The target is the ribonuclease P protein component of Buchnera aphidicola.

Target sequence: MNKNYFFSKKLRLLNYVDINKVYKNHSFFRIKAFQMIILSRLSYLEYPRLCINISKKYIKLSCDRNRIKRLVRESFRKLQYDLIKMDYIILFTSNISNISNIILNRNLGNLWNYYVFPNY

Starting antibody Fv, with VH and VL each numbered sequentially: VH: QVQLQQSAAELARPGASVKMSCKASGYTFTKYWIHWVKQRPGQGLEWIGYIAPLFGYTEYNQNFKDKTTLTADKSSSTAYMQLNSLTSEDSAVYYCARPEKGSGLAYWGQGTLVTVSA VL: DIVLTQSPASLAVSLGQRATISCRASESLLRNGRERLNWFQQTPGQPPKLLIYGASNLASGVPARFSGSGSGTDFSLNIHPMEEDDTAMYFCQQTKSYPLTFGGGTKLEIK

All structures and binding effects here come from computational prediction rather than measurement.

The first design, VH Y57F + VL R31I + VL L100R, is predicted to bind worse than the starting template. VH Tyr57 lies against target Leu42 and Ile84, and VL Arg31 forms a salt bridge with target Asp82, which isoleucine cannot do. The model cannot place the variant reliably, so the cause remains uncertain.

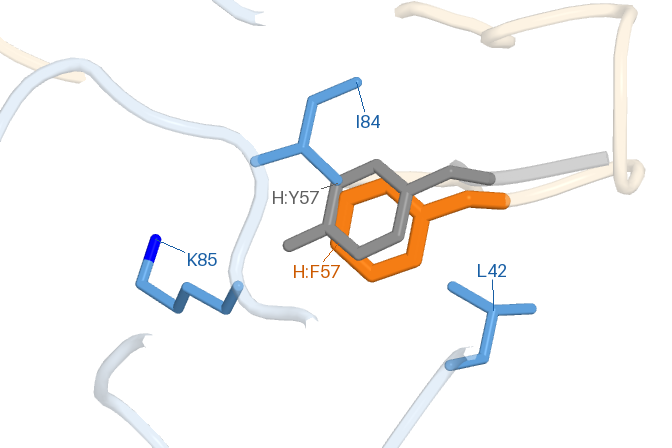
VH Y57F overlaid on the template's pose near target Leu42, Ile84 and Lys85, with the old side chain gray, the new orange and the target blue. In every panel, a dashed line is a polar contact in that particular model; the description keeps to bonds found in a majority of the models.

VH E100G + VH S103V + VL Y98K scores above the template and replaces it. VL Lys98 rests against target Phe117, which the tyrosine only grazed, while the changed VH positions make little contact. The binder shifts, bringing VL Leu100 onto Phe117 and separating VH Glu59 from target Lys85. Better coverage of Phe117 may explain the gain.

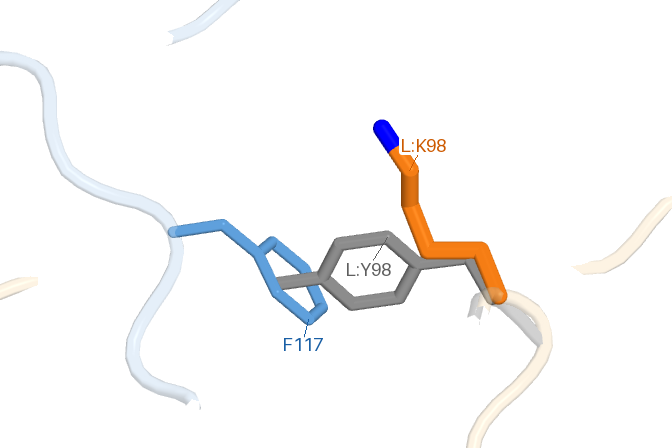
VL Y98K beside target Phe117, with the old binder overlaid on the new pose.

With VH W33Y + VH Y57M + VL R34L, predicted binding is worse. In the template, VH Trp33 spans target Ile84 and Tyr115 through Pro118, and hydrogen-bonds to the backbone of target Tyr114. A smaller ring may cover this patch poorly, but the variant has no dependable pose to confirm that.

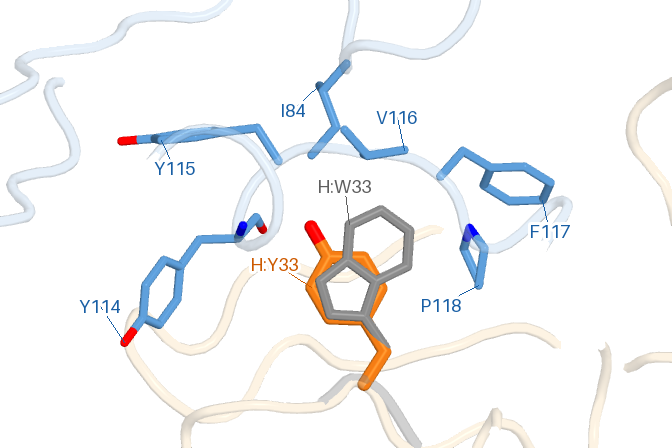
VH W33Y overlaid on the template's pose, with target Ile84 and Tyr114 through Pro118.

VH L54Y + VH Y57W + VH G102F scores far below the template. Each change adds bulk: VH 54 sits by target Ile31 and Tyr114, VH 57 by target Leu42 and Ile84, and VH 102 near target Tyr120. Crowding is plausible, though the placement is too uncertain to tell.

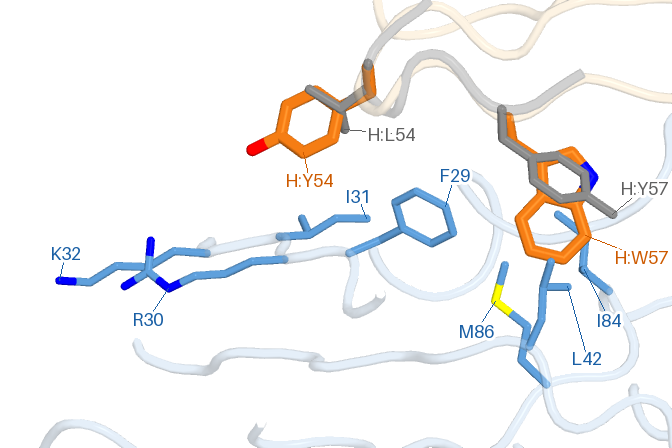
VH L54Y + VH Y57W overlaid on the template's pose, near target Phe29, Ile31, Leu42 and Ile84.

VL L100M is predicted to bind far better and becomes the template. Leucine in this CDR-L3 position touches target Phe117; methionine keeps that contact and reaches target Pro118, while framework VH Trp47 also meets Phe117. The flexible, unbranched side chain probably lets the binder close more snugly around the ring.

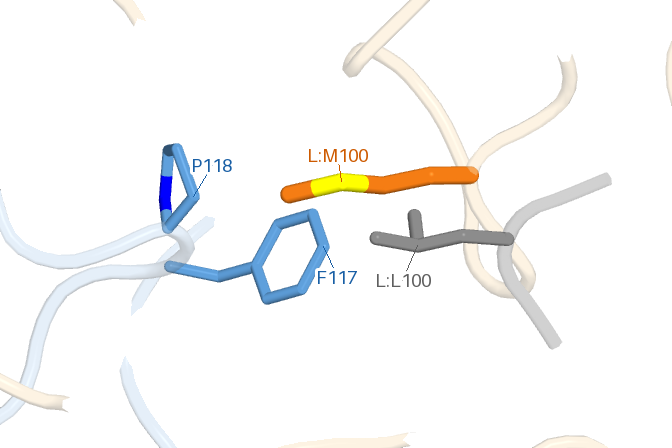
VL L100M with target Phe117 and Pro118.

Next, VH W33Y + VH V103S + VL N32D scores far below the template. VH Tyr33 hydrogen-bonds to the target backbone but gives up tryptophan's packing against target Ile84, Tyr115 and Phe117. VL Asp32 loses asparagine's hydrogen bonds to target Tyr5 and Lys78, and VL Arg36 loses its salt bridge to target Asp82. These losses seem to outweigh VH Ser103's new contact with target Pro118.

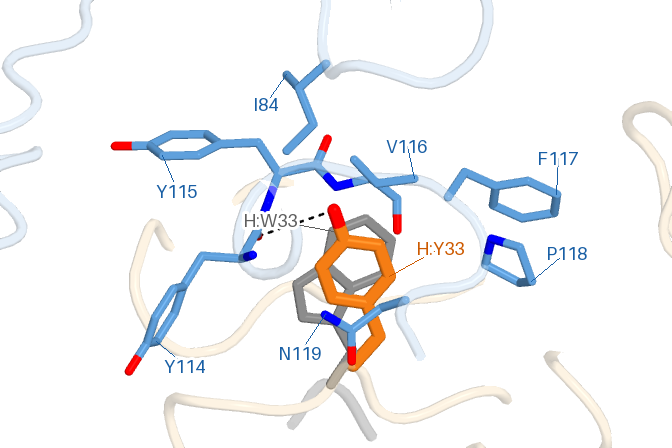
VH W33Y with target Ile84 and Tyr114 through Asn119.

VH L54V + VL T95E is predicted to bind better, and both changes are kept. VH Val54 stays on target Ile31 but leaves target Tyr114. VL Thr95 made only glancing contacts, whereas the longer glutamate lies along target Pro118 and Tyr120 and hydrogen-bonds to the latter. That looks like the source of the gain, though neither change is tested alone.

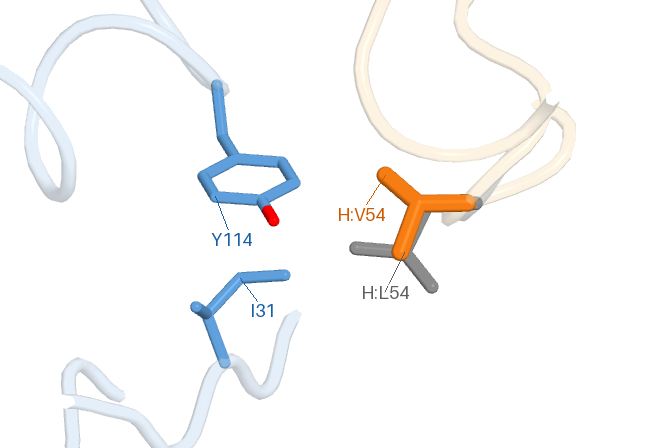
VH L54V with target Ile31 and Tyr114.

The pair VH T30F + VL N32R scores far below the template. VH Phe30 reaches target Phe29, and VL Arg32 trades asparagine's contacts with target Tyr5 and Lys78 for packing on target Leu79 and a salt bridge to target Asp82. Meanwhile, VH Trp33 and VH His35 lose their hydrogen bonds to the backbone of target Tyr114 and Pro118, respectively. Here, gains at the edges may come at the center's expense.

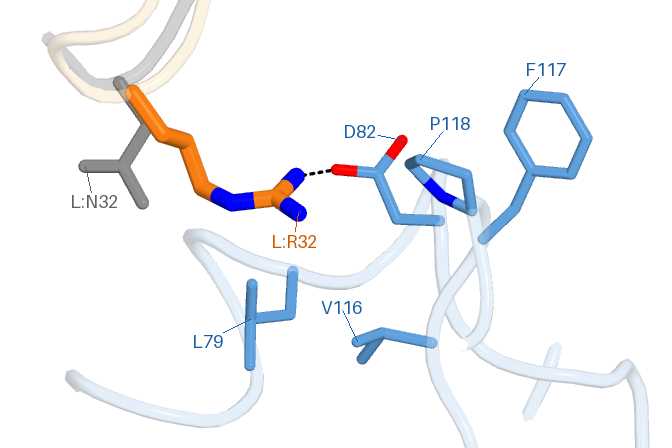
VL N32R with target Leu79, Asp82 and Val116 through Pro118, the old binder overlaid on the new pose.

VH P99L + VL L30Y + VL R31K scores above the template and takes its place. VH Leu99 covers target Pro118 and Tyr120, where proline met target Asn119. VL Lys31 keeps the salt bridge to target Asp82 without arginine's closeness to the positive target Lys3, and VL Tyr30 makes no lasting contact. Added nonpolar packing and reduced repulsion could both contribute.

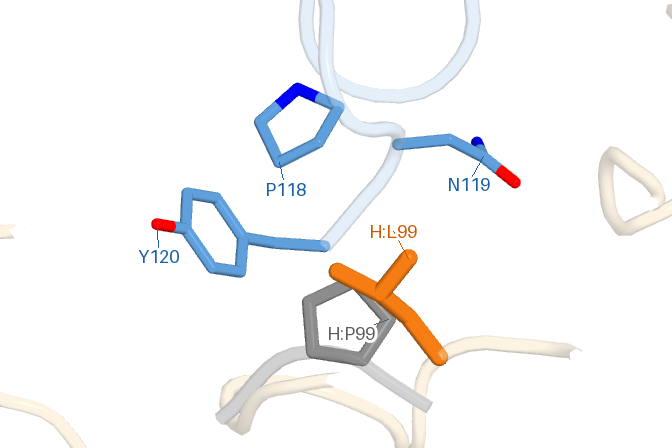
VH P99L with target Pro118, Asn119 and Tyr120.

VH T30F + VH V54R + VL N32R is predicted to bind better and is carried forward. VH Arg54 hydrogen-bonds to the backbone of target Phe28 and Arg30, which valine's side chain cannot do, and packs against target Phe28 and Ile31. VH Phe30 and VH Lys74 also meet Phe28. VL Arg32 again pairs with target Asp82, and VH Trp33 again loses its bond to target Tyr114. Arg54 may be what makes the earlier pair of changes useful, but the template has also changed since then.

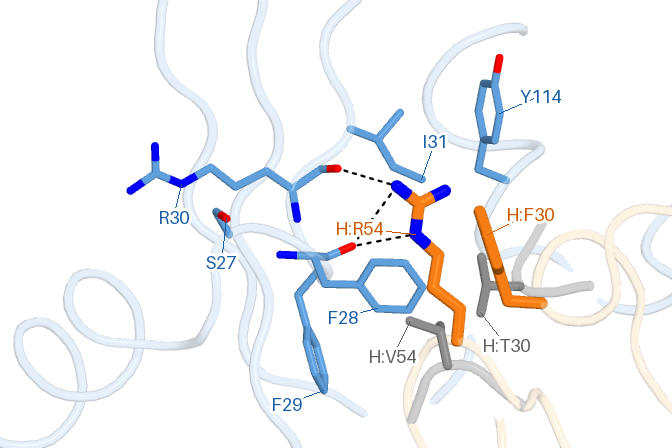
VH V54R + VH T30F with target Ser27 through Ile31 and Tyr114.

The reversion VL K98Y, made alone, scores far below the template. Both side chains contact target Phe117, and tyrosine even removes a positive charge near target Lys85, so the contacts do not explain the drop. The comparison does show that the model prefers lysine here.

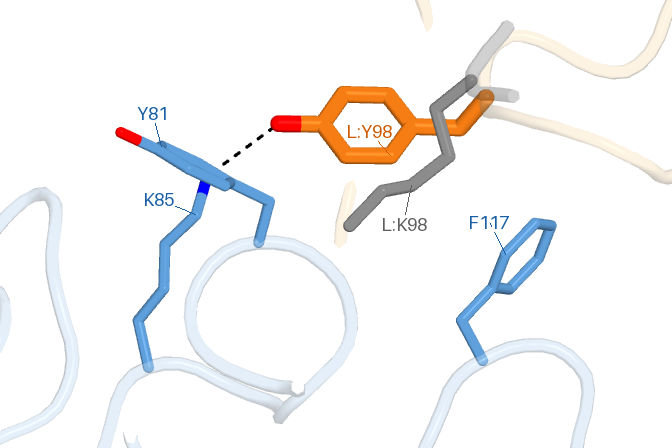
VL K98Y with target Tyr81, Lys85 and Phe117.

For VH Y57R + VL R36D, predicted binding is far worse. VH Arg57 still touches target Leu42 and Ile84, but loses tyrosine's packing on target Lys85 and its hydrogen bond to that residue's backbone. A positive charge may also be unwelcome beside this lysine. VL 36 only brushes the target before and after.

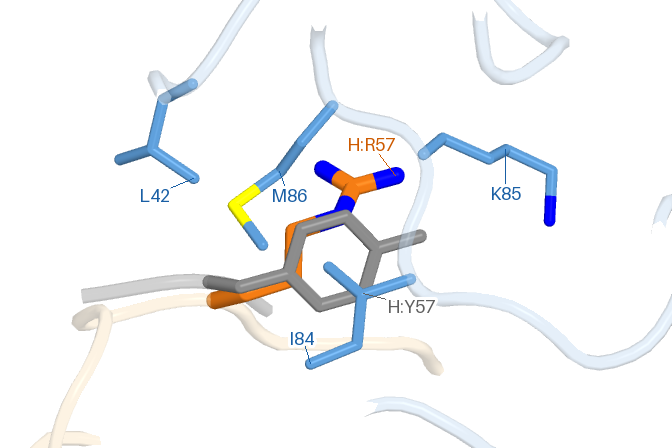
VH Y57R with target Leu42, Ile84, Lys85 and Met86.

VH Y57F + VH L99Q + VL R34P scores below the template. VH Phe57 preserves the packing but lacks the hydroxyl to bond with the backbone of target Lys85. VH Gln99 exchanges packing on target Pro118 and Asn119 for a hydrogen bond to the Asn119 backbone. VL Pro34 loses arginine's contact with target Tyr120, and VL Glu95 stops packing there too. Any of these losses could matter.

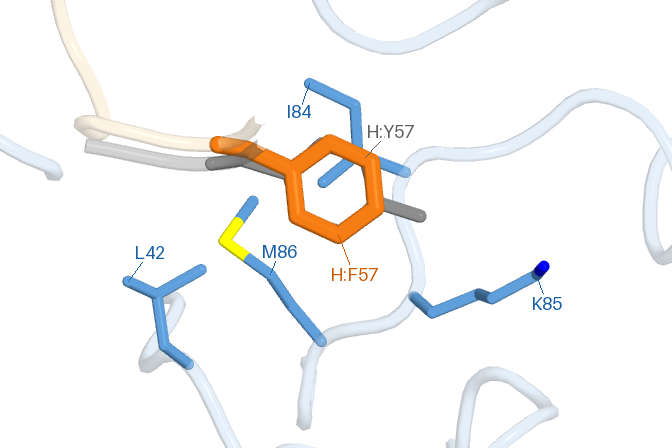
VH Y57F with target Leu42, Ile84, Lys85 and Met86.

VH R54Y + VH F55I is predicted to bind far worse. VH Tyr54 moves toward target Phe29, Tyr114 and Tyr115, bonding to the Tyr114 backbone in place of arginine's bonds to target Phe28 and Arg30. VH Ile55 retains only target Met86 from a patch where phenylalanine also touched target Phe29, Ile84 and Tyr115. Together they appear to loosen CDR-H2's hold.

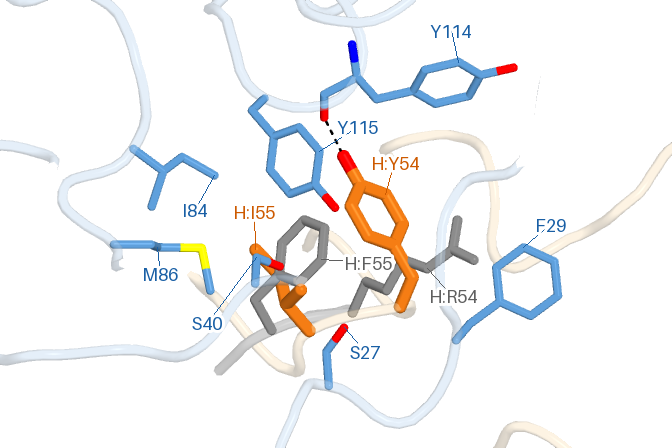
VH R54Y + VH F55I with target Phe29, Ile84, Met86, Tyr114 and Tyr115.

VH Y57F + VH L99V + VL E95Y scores below the template. VH Val99 keeps leucine's contacts, but VH Phe57 again lacks the bond to target Lys85. VL Tyr95 only skims target Phe117 and Pro118, giving up glutamate's hydrogen bond to target Tyr120. The missing polar contacts are a likely cause.

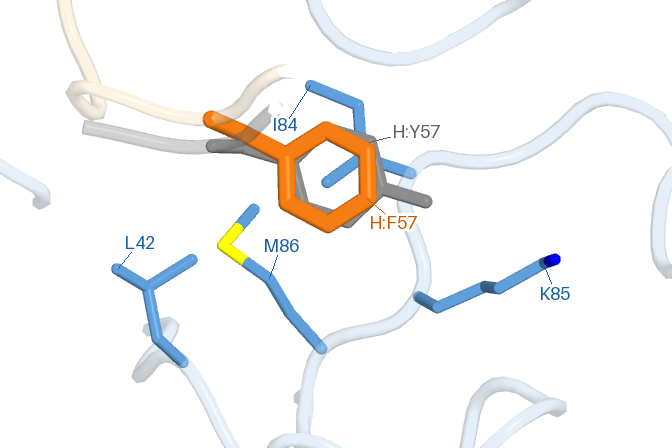
VH Y57F with target Leu42, Ile84, Lys85 and Met86.

The best design is therefore the template reached with VH T30F + VH V54R + VL N32R. It is predicted to bind far better than the start, with a confidently modelled interface.

Final sequence: VH: QVQLQQSAAELARPGASVKMSCKASGYTFFKYWIHWVKQRPGQGLEWIGYIAPRFGYTEYNQNFKDKTTLTADKSSSTAYMQLNSLTSEDSAVYYCARLGKGVGLAYWGQGTLVTVSA VL: DIVLTQSPASLAVSLGQRATISCRASESLYKRGRERLNWFQQTPGQPPKLLIYGASNLASGVPARFSGSGSGTDFSLNIHPMEEDDTAMYFCQQEKSKPMTFGGGTKLEIK

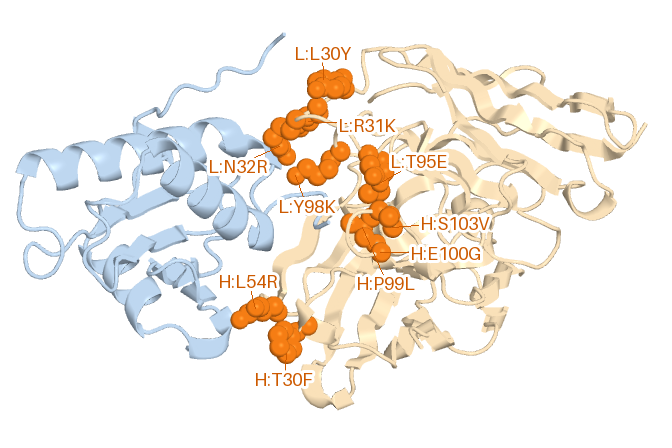
The final complex, with the target pale blue, the binder pale orange and side chains that differ from the start as orange spheres.

The predictions favor a binder that encloses target Phe117, using VH Trp33, His35, Trp47 and Tyr50 with VL Met100 and Lys98. The two VL residues have the clearest support, since each is tested alone. The nonpolar patch around target Ile84 suits aromatic rings, notably VH Phe55 and Tyr57, whose hydroxyl can also reach the backbone of target Lys85.

Around this core, the predictions favor arginine at VH 54 for the backbone of target Phe28 and Arg30, with VH Phe30 alongside. They also favor positive side chains at VL 31 and 32 facing target Asp82, a nonpolar residue at VH 99 on target Pro118, and glutamate at VL 95 for target Tyr120.

They argue against tyrosine at VL 98 and, less directly because other changes came along, against shrinking VH Trp33 or Phe55, replacing VH Tyr57, or putting tyrosine at VH 54. New edge contacts need checking in context, since the same changes can score differently among different neighbors.